Interviewer: The target is a saccharopine dehydrogenase NADP-binding domain-containing protein from Hyphomicrobiales, possibly just one domain of it: MNTLVIYGAAGYTGGMAAEHATSAGLNLILAGREQSRASLEAMADRLGASIRLFSIDNPDAVAAGLDCISVLLNAAGPFANTAEPLMSAAIRAGVHYLDFSAELDTYREALALDVRARAAGVMLLPGSGGSVAMLGSLAGHAVARVRKPPEDQHRASCGRCDVEGVSHQREPEYRDGDASSR

The starting binder is a nanobody, numbered sequentially along its chain: QVQLVESGGGLVQAGGSLRLSCAASRRYFDKVSVAWFRQAPGKEREFVAKIQSVSGRTTYGDSVKGRFTISRDKGKNTVYLQMDSLKPEDTAVYYCAATLVETGDTGEEYYKYWGQGTQVTVSS

A model of the two together, with the target as the first chain:
Amino acid sequence: MNTLVIYGAAGYTGGMAAEHATSAGLNLILAGREQSRASLEAMADRLGASIRLFSIDNPDAVAAGLDCISVLLNAAGPFANTAEPLMSAAIRAGVHYLDFSAELDTYREALALDVRARAAGVMLLPGSGGSVAMLGSLAGHAVARVRKPPEDQHRASCGRCDVEGVSHQREPEYRDGDASSR
Amino acid sequence: QVQLVESGGGLVQAGGSLRLSCAASRRYFDKVSVAWFRQAPGKEREFVAKIQSVSGRTTYGDSVKGRFTISRDKGKNTVYLQMDSLKPEDTAVYYCAATLVETGDTGEEYYKYWGQGTQVTVSS
């Protein structure tokens, strides 16, 4: 299953992204901090989505928040504070990352993480969050990779996440380290 | 709105088994995480078991691990709690609760929708 997490979904930009992702038929999780619970619940009830609540200040909570997903869209500004922690967590989780940043520092941080991202088969795409086609392609790419991963299969062996998909899904991208050839 | 209806409570002898059901209304069944909580007379409500919406992961309270099994039937929009090897200490009102929030935490504050509860009594 191709699942998108939007972190910061209670904000204006995150909410618009959630509407577009739903219209495009993507499986969606709305995420944010506990303070946004009420707004996220109203949105999730309207859109038919699940919610994850976590703070980026707790790396273990972020890791749990990215469990069993394909793509993370960071809509939580200011990106100077949120982008690097979430990019690092996405790399560790084998999850593709996008955001809405126009900030040069975010691009610089993505470049600094490029070697690790390539080794993990993860795309870091700051500034690309407005592309529904990009989100769909990355989610489909992660599903295709499940067929033949080395280490990524162990992480994707979060077996319950794949219960419905396992019958047709084998492995996602990372072992398909073809990330270096993308 | 999610509506929850519990059933399957009753009187059972120690060592026996009972199966609780929690029927969830509407199209959100695959989007909700479901948990069972229980409250014995004079005690605080305690977590029993949960099943997460996205991952399907199950978590059990220490006092019921190995004896209780939570499961989901998507075809019937129902979550079950199979209770085996019942003890008098399992006597309580059992509540089904649901949330759109998927979390590994077991706190009741994460559950927005609650059923009315069903009594389970385990006699010696």

Where does it sit?

Designer: Against a target strand running through Ser50, Ile51, Arg52 and Leu53, beside a helix bearing Arg37, Glu41, Ala44 and Asp45. The binder's CDR3 forms backbone hydrogen bonds with target Ile51, CDR1 covers target Gly48, and CDR2 reaches target Ile29 and Asp67. The structures, and every effect we discuss, are computed rather than measured.

Interviewer: The first trial is S53Y+L100Q. Binder Ser53, in CDR2, grazes target Ser50. Leu100, in CDR3, rests against target Ala44 and Asp45, its backbone bonded to Ile51. Is recognition predicted to improve?

Designer: No, it worsens. Tyr53 meets target Ser50 and Gln100 hydrogen-bonds to target Asp45, but the binder moves, and its Tyr28 and Lys31 lose their hydrogen bonds to the target. That weakened CDR1 grip may be the cost, though either mutation could cause it.

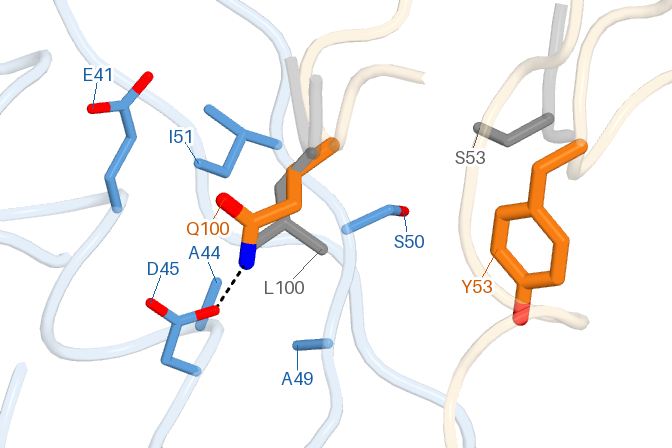
L100Q and S53Y near target Asp45, Ser50 and Ile51, with old side chains gray, new ones orange and target residues blue. These views use one predicted model apiece and draw its polar contacts as dashes; the text follows the consensus of the predictions, so the two can differ.

Interviewer: L100E alone replaces that same leucine beside the target helix. Is predicted binding up, down or flat?

Designer: About flat. Glu100 keeps the backbone bond and touches target Ile51, but brings negative charge near target Glu41 and Asp45. Binder Arg26 gains a salt bridge to Asp45 while Tyr28 loses its hydrogen bond there, so gains and losses may cancel.

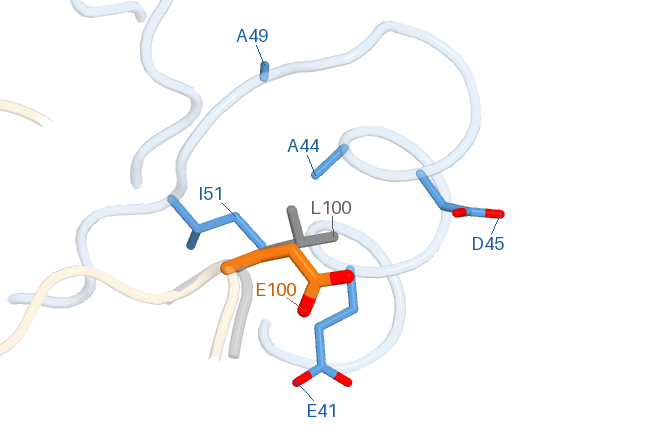
L100E near target Glu41, Asp45 and Ile51.

Interviewer: Binder Glu102, in CDR3, bonds to the backbone of target Ile51 and lies along Arg52, forming a salt bridge. How does E102D alter predicted recognition?

Designer: It improves, making this the running best. Asp102 keeps the backbone bond and salt bridge with a shorter side chain. The binder resettles, and its Ser53 gains a hydrogen bond to target Ser50, although Tyr28 loses one. The shorter acid may seat the loop more closely.

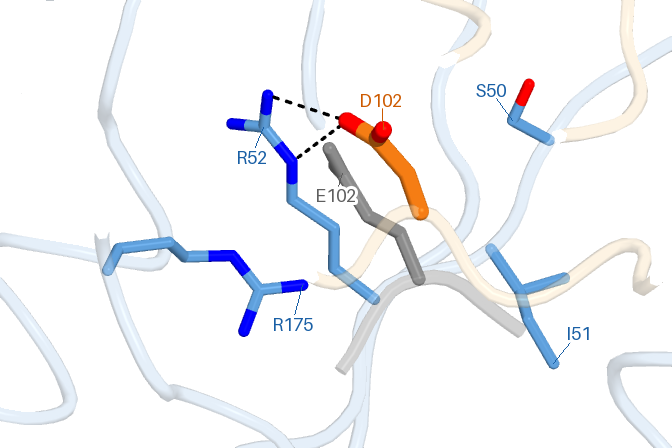
E102D beside target Ser50, Ile51 and Arg52.

Interviewer: Binder Tyr28, in CDR1, now lies against target Leu47 and Gly48, and Leu100 against target Glu41. What's Y28V+L100I likely to do to binding?

Designer: Likely diminish it greatly. Ile100 keeps the leucine's contacts, but Val28 makes no lasting contact. I suspect valine is too short to replace the ring, though the pair doesn't isolate that.

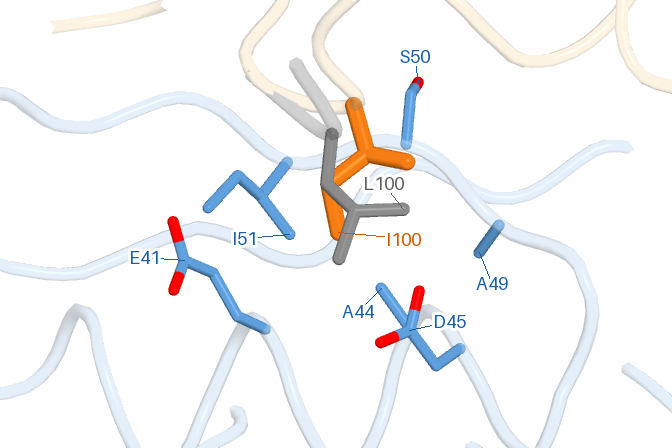
L100I near target Glu41, Ala44, Asp45 and Ile51.

Interviewer: D102Y replaces the aspartate that holds target Ile51 and Arg52. Is predicted binding stronger or weaker?

Designer: Much weaker. The prediction finds no reliable placement for the binder, so I can't describe new contacts. Tyrosine removes the charge that pairs with Arg52, and its ring may crowd the strand.

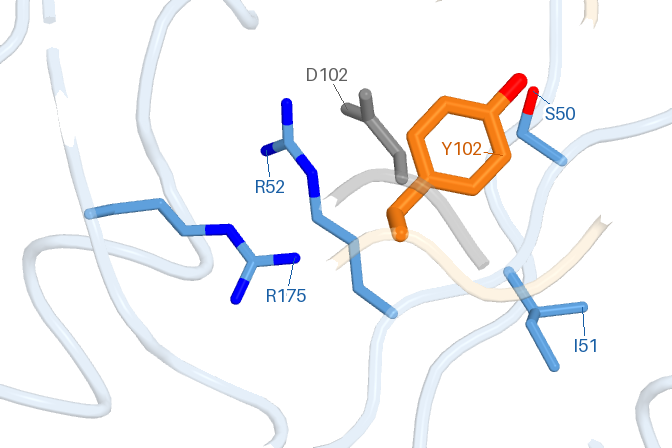
D102Y laid onto the earlier design's pose, near target Ile51 and Arg52.

Interviewer: Y28T+D102L changes the ring over target Leu47 and Gly48, and the acid paired with target Arg52. Does the model show improved recognition?

Designer: No, it's far worse, again without a trustworthy arrangement. Threonine offers little packing surface and leucine cannot form a salt bridge; either loss might be responsible.

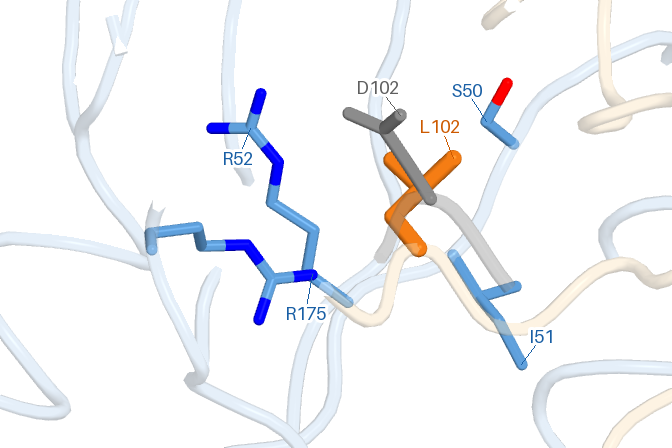
D102L laid onto the earlier design's pose, near target Ile51 and Arg52.

Interviewer: Next is S55T+L100Y. Binder Ser55, in CDR2, skims target Cys68 and Cys161, while Leu100 touches target Glu41. Up, down or flat in the prediction?

Designer: Up, and both mutations join the running best. Thr55 settles against target Cys68. Tyr100 spreads across target Ala44, Asp45 and Ile51, hydrogen-bonds to Asp45 and keeps the backbone bond. A ring with a polar tip seems suited to this partly greasy, partly acidic patch, but this trial can't divide the credit.

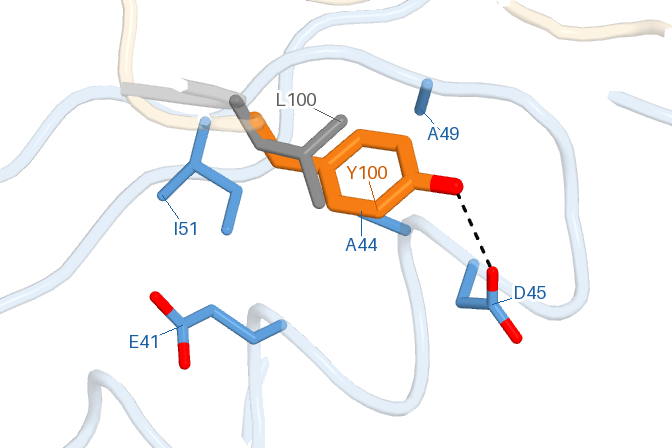
L100Y near target Ala44, Asp45 and Ile51.

Interviewer: Y100L takes that ring away from target Ala44, Asp45 and Ile51, leaving Thr55 in place. How does modelled recognition change?

Designer: It worsens. Leu100 touches target Glu41 and Asp45 but has no side-chain hydrogen bond. Binder Tyr28 also leaves target Leu47, and Lys31 leaves Ala49. So Tyr100 itself contributes, perhaps partly by positioning CDR1.

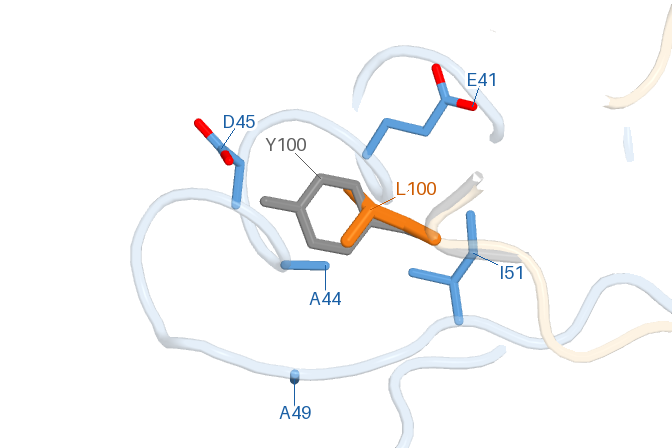
Y100L near target Glu41, Asp45 and Ile51.

Interviewer: Binder Val32, in CDR1, has no regular contact with the target. What's V32T likely to do to binding?

Designer: Likely enhance it, so Thr32 is carried forward. It makes no regular contact either. The binder's position changes, but the contacts don't explain the gain.

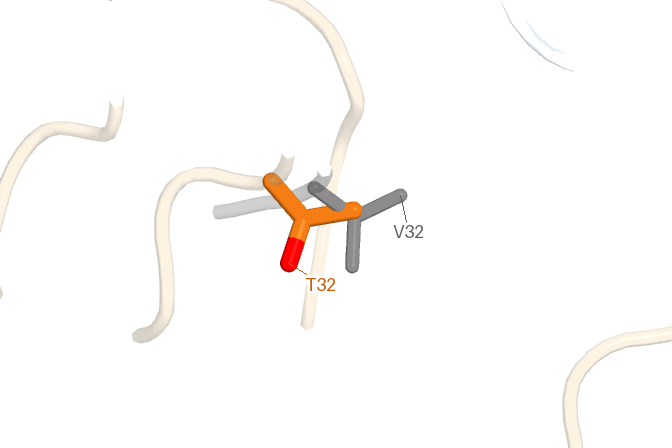
V32T, with no target residue close enough to be drawn.

Interviewer: Binder Arg26, in CDR1, now forms a salt bridge with target Asp45. Is R26K predicted to bind more strongly or more weakly?

Designer: Neither; about equal. Lys26 makes the same bridge, so either positive side chain apparently serves. The running best keeps arginine.

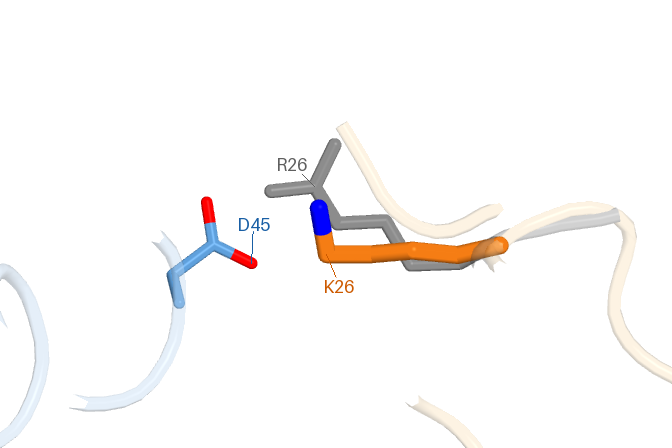
R26K beside target Asp45.

Interviewer: Binder Tyr110, in CDR3, only brushes target Arg37. Does Y110H confer better predicted recognition?

Designer: No, it's essentially unaffected, and Tyr110 stays. His110 is just as peripheral, which probably explains the tolerance. Elsewhere, binder Val54 gains contact with target Arg52 while Tyr28 loses contact with Asp45.

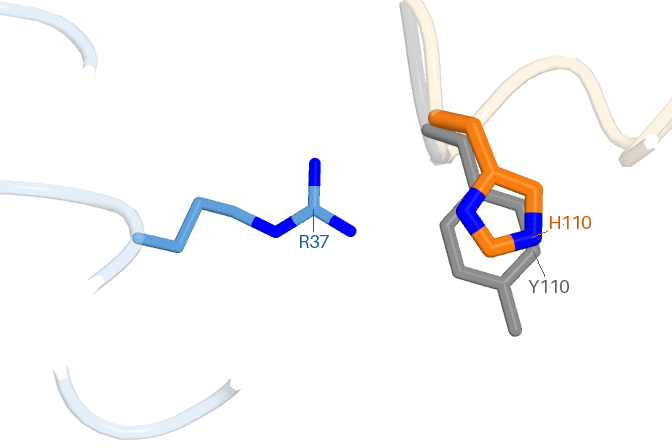
Y110H near target Arg37.

Interviewer: Now R57Q+Y100L. Binder Arg57, in CDR2, forms a salt bridge with target Asp67, and Tyr100 covers target Ala44, Asp45 and Ile51. Is computed binding up, down or flat?

Designer: Down. Gln57 loses hold of the target, and Leu100 touches Ala44 and Asp45 without the tyrosine's hydrogen bond. Y100L was already unfavorable alone, so the cost of losing the bridge is uncertain.

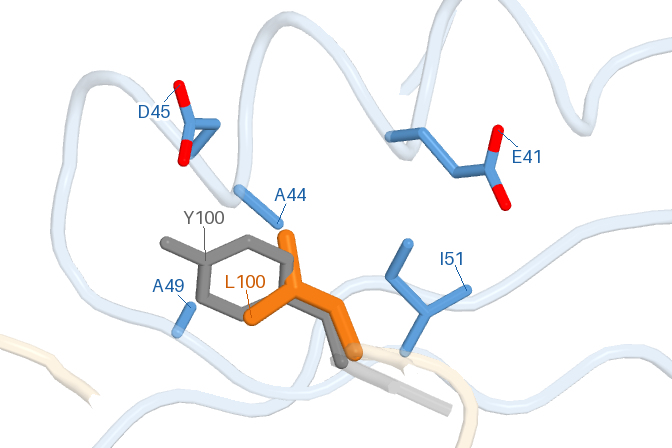
Y100L near target Ala44, Asp45 and Ile51.

Interviewer: Binder Thr58, in CDR2, has no consistent target contact, while Asp102 holds target Ile51 and Arg52. How does T58I+D102M alter predicted recognition?

Designer: It worsens. Ile58 stays uninvolved. Met102 keeps the backbone bond and lies along target Arg52, but cannot pair with its charge, and binder Arg26 loses its bridge to Asp45. The missing acid is a plausible cause, though not an isolated one.

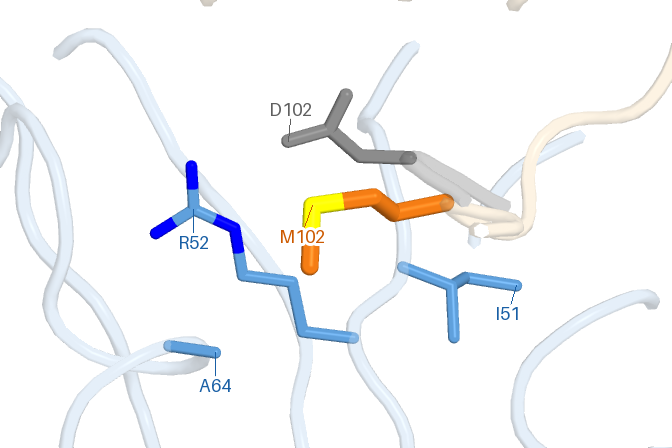
D102M near target Ile51 and Arg52.

Interviewer: R26W+S33D is all in CDR1. Binder Arg26 pairs with target Asp45, and Ser33 makes no persistent contact. What's the likely effect on binding?

Designer: Likely an enhancement, and this becomes the running best. Neither Trp26 nor Asp33 keeps contact with the target, so the bridge is gone. The binder repositions, and its Glu109 gains a backbone hydrogen bond with target Arg37. The benefit may be indirect, and I can't assign it to either mutation.

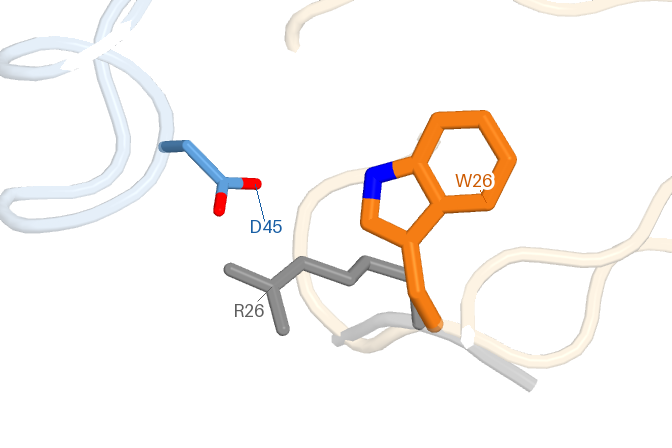
R26W near target Asp45.

Interviewer: Take Y100H+V101M. Binder Tyr100 touches target Ala44 and hydrogen-bonds to Asp45; its neighbor Val101 nestles against target Ile51 and Leu53. Stronger or weaker, as predicted?

Designer: Weaker. His100 still touches the helix, but its side chain bonds to the backbone of target Ala49 instead of to Asp45. Met101 keeps the valine's contacts and reaches target Arg37. Binder Lys31 and Tyr113 even gain hydrogen bonds. Added contacts don't guarantee a better fit; losing the tyrosine or enlarging position 101 may outweigh them.

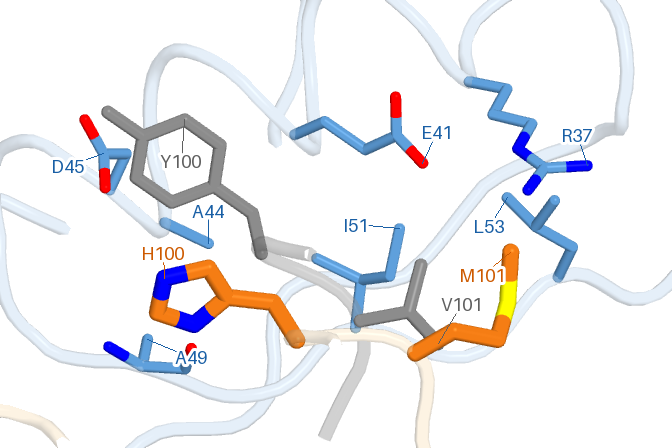
Y100H and V101M near target Arg37, Asp45, Ala49, Ile51 and Leu53.

Interviewer: Binder Tyr28 lies over target Asp45, Leu47 and Gly48, and Tyr110 has a backbone hydrogen bond with target Arg37. Is Y28F+Y110E expected to improve recognition?

Designer: No, it's about unchanged, so neither is kept. Phe28 covers the same residues, suggesting that the ring matters more than the hydroxyl. Glu110 forms a salt bridge with target Arg37, but binder Glu109 loses its bond there, possibly an even trade.

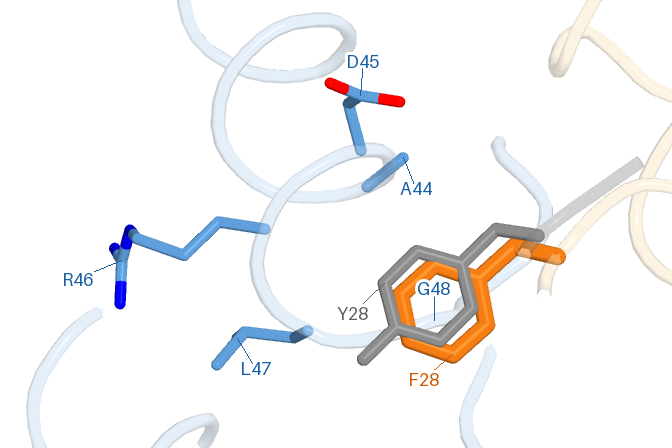
Y28F near target Asp45, Leu47 and Gly48.

Interviewer: In R57P+Y111T, binder Arg57 starts out paired with target Asp67, and Tyr111, in CDR3, lightly touches target Arg37. Is modelled binding up, down or flat?

Designer: Sharply down, with no dependable model of the complex. Proline removes the charge and may distort CDR2, while threonine removes a ring that could support CDR3. The two effects can't be separated.

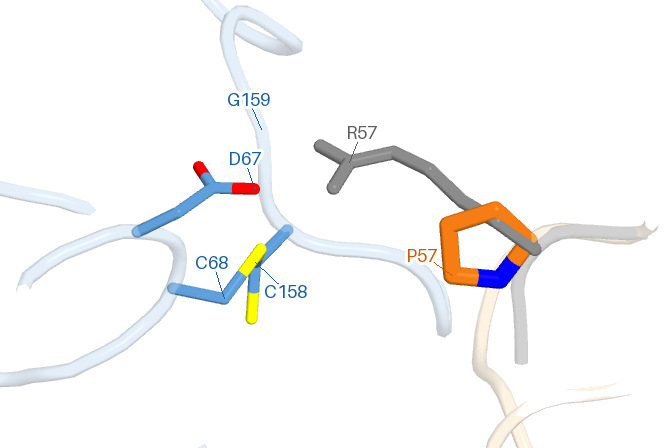
R57P laid onto the earlier design's pose, near target Asp67 and Cys68.

Interviewer: Which design is best overall?

Designer: The one carrying R26W+V32T+S33D+S55T+L100Y+E102D. It is predicted to bind far better than the start, with a confidently modelled interface: QVQLVESGGGLVQAGGSLRLSCAASWRYFDKTDVAWFRQAPGKEREFVAKIQSVTGRTTYGDSVKGRFTISRDKGKNTVYLQMDSLKPEDTAVYYCAATYVDTGDTGEEYYKYWGQGTQVTVSS

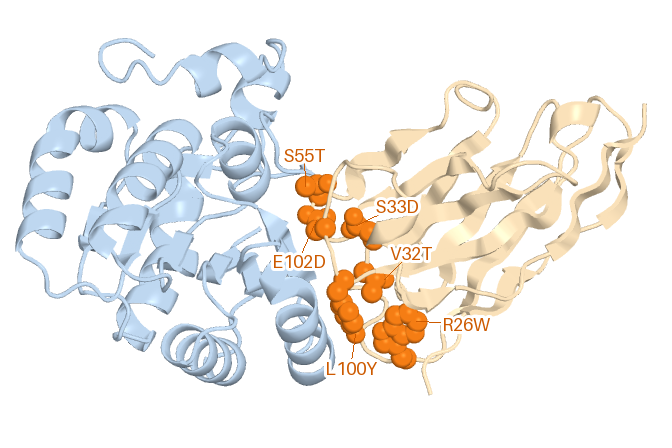
The whole final complex, with the target pale blue, the binder pale orange and side chains that differ from the start as orange spheres.

Interviewer: What does this target want from a binder?

Designer: The predictions favor a CDR3 whose backbone pairs with target Ile51 at binder positions 100 and 102. Position 100 does best with tyrosine, covering target Ala44 and hydrogen-bonding to Asp45. Position 102 favors a short acid facing target Arg52. Between them, Val101 supplies a compact nonpolar contact with target Ile51 and Leu53.

Around that core, the favored designs keep an aromatic ring at binder position 28 over target Leu47 and Gly48, with Lys31 and Ser53 bonding to target Ser50. Binder Arg57 and Lys112 complement target Asp67 and Glu41, although their individual worth is unproven. Binder positions 26 and 110 appear more forgiving.

The predictions argue against uncharged residues at 102 and a return to leucine at 100. They also caution against small side chains at 28 and proline at 57, though those appear only alongside other mutations.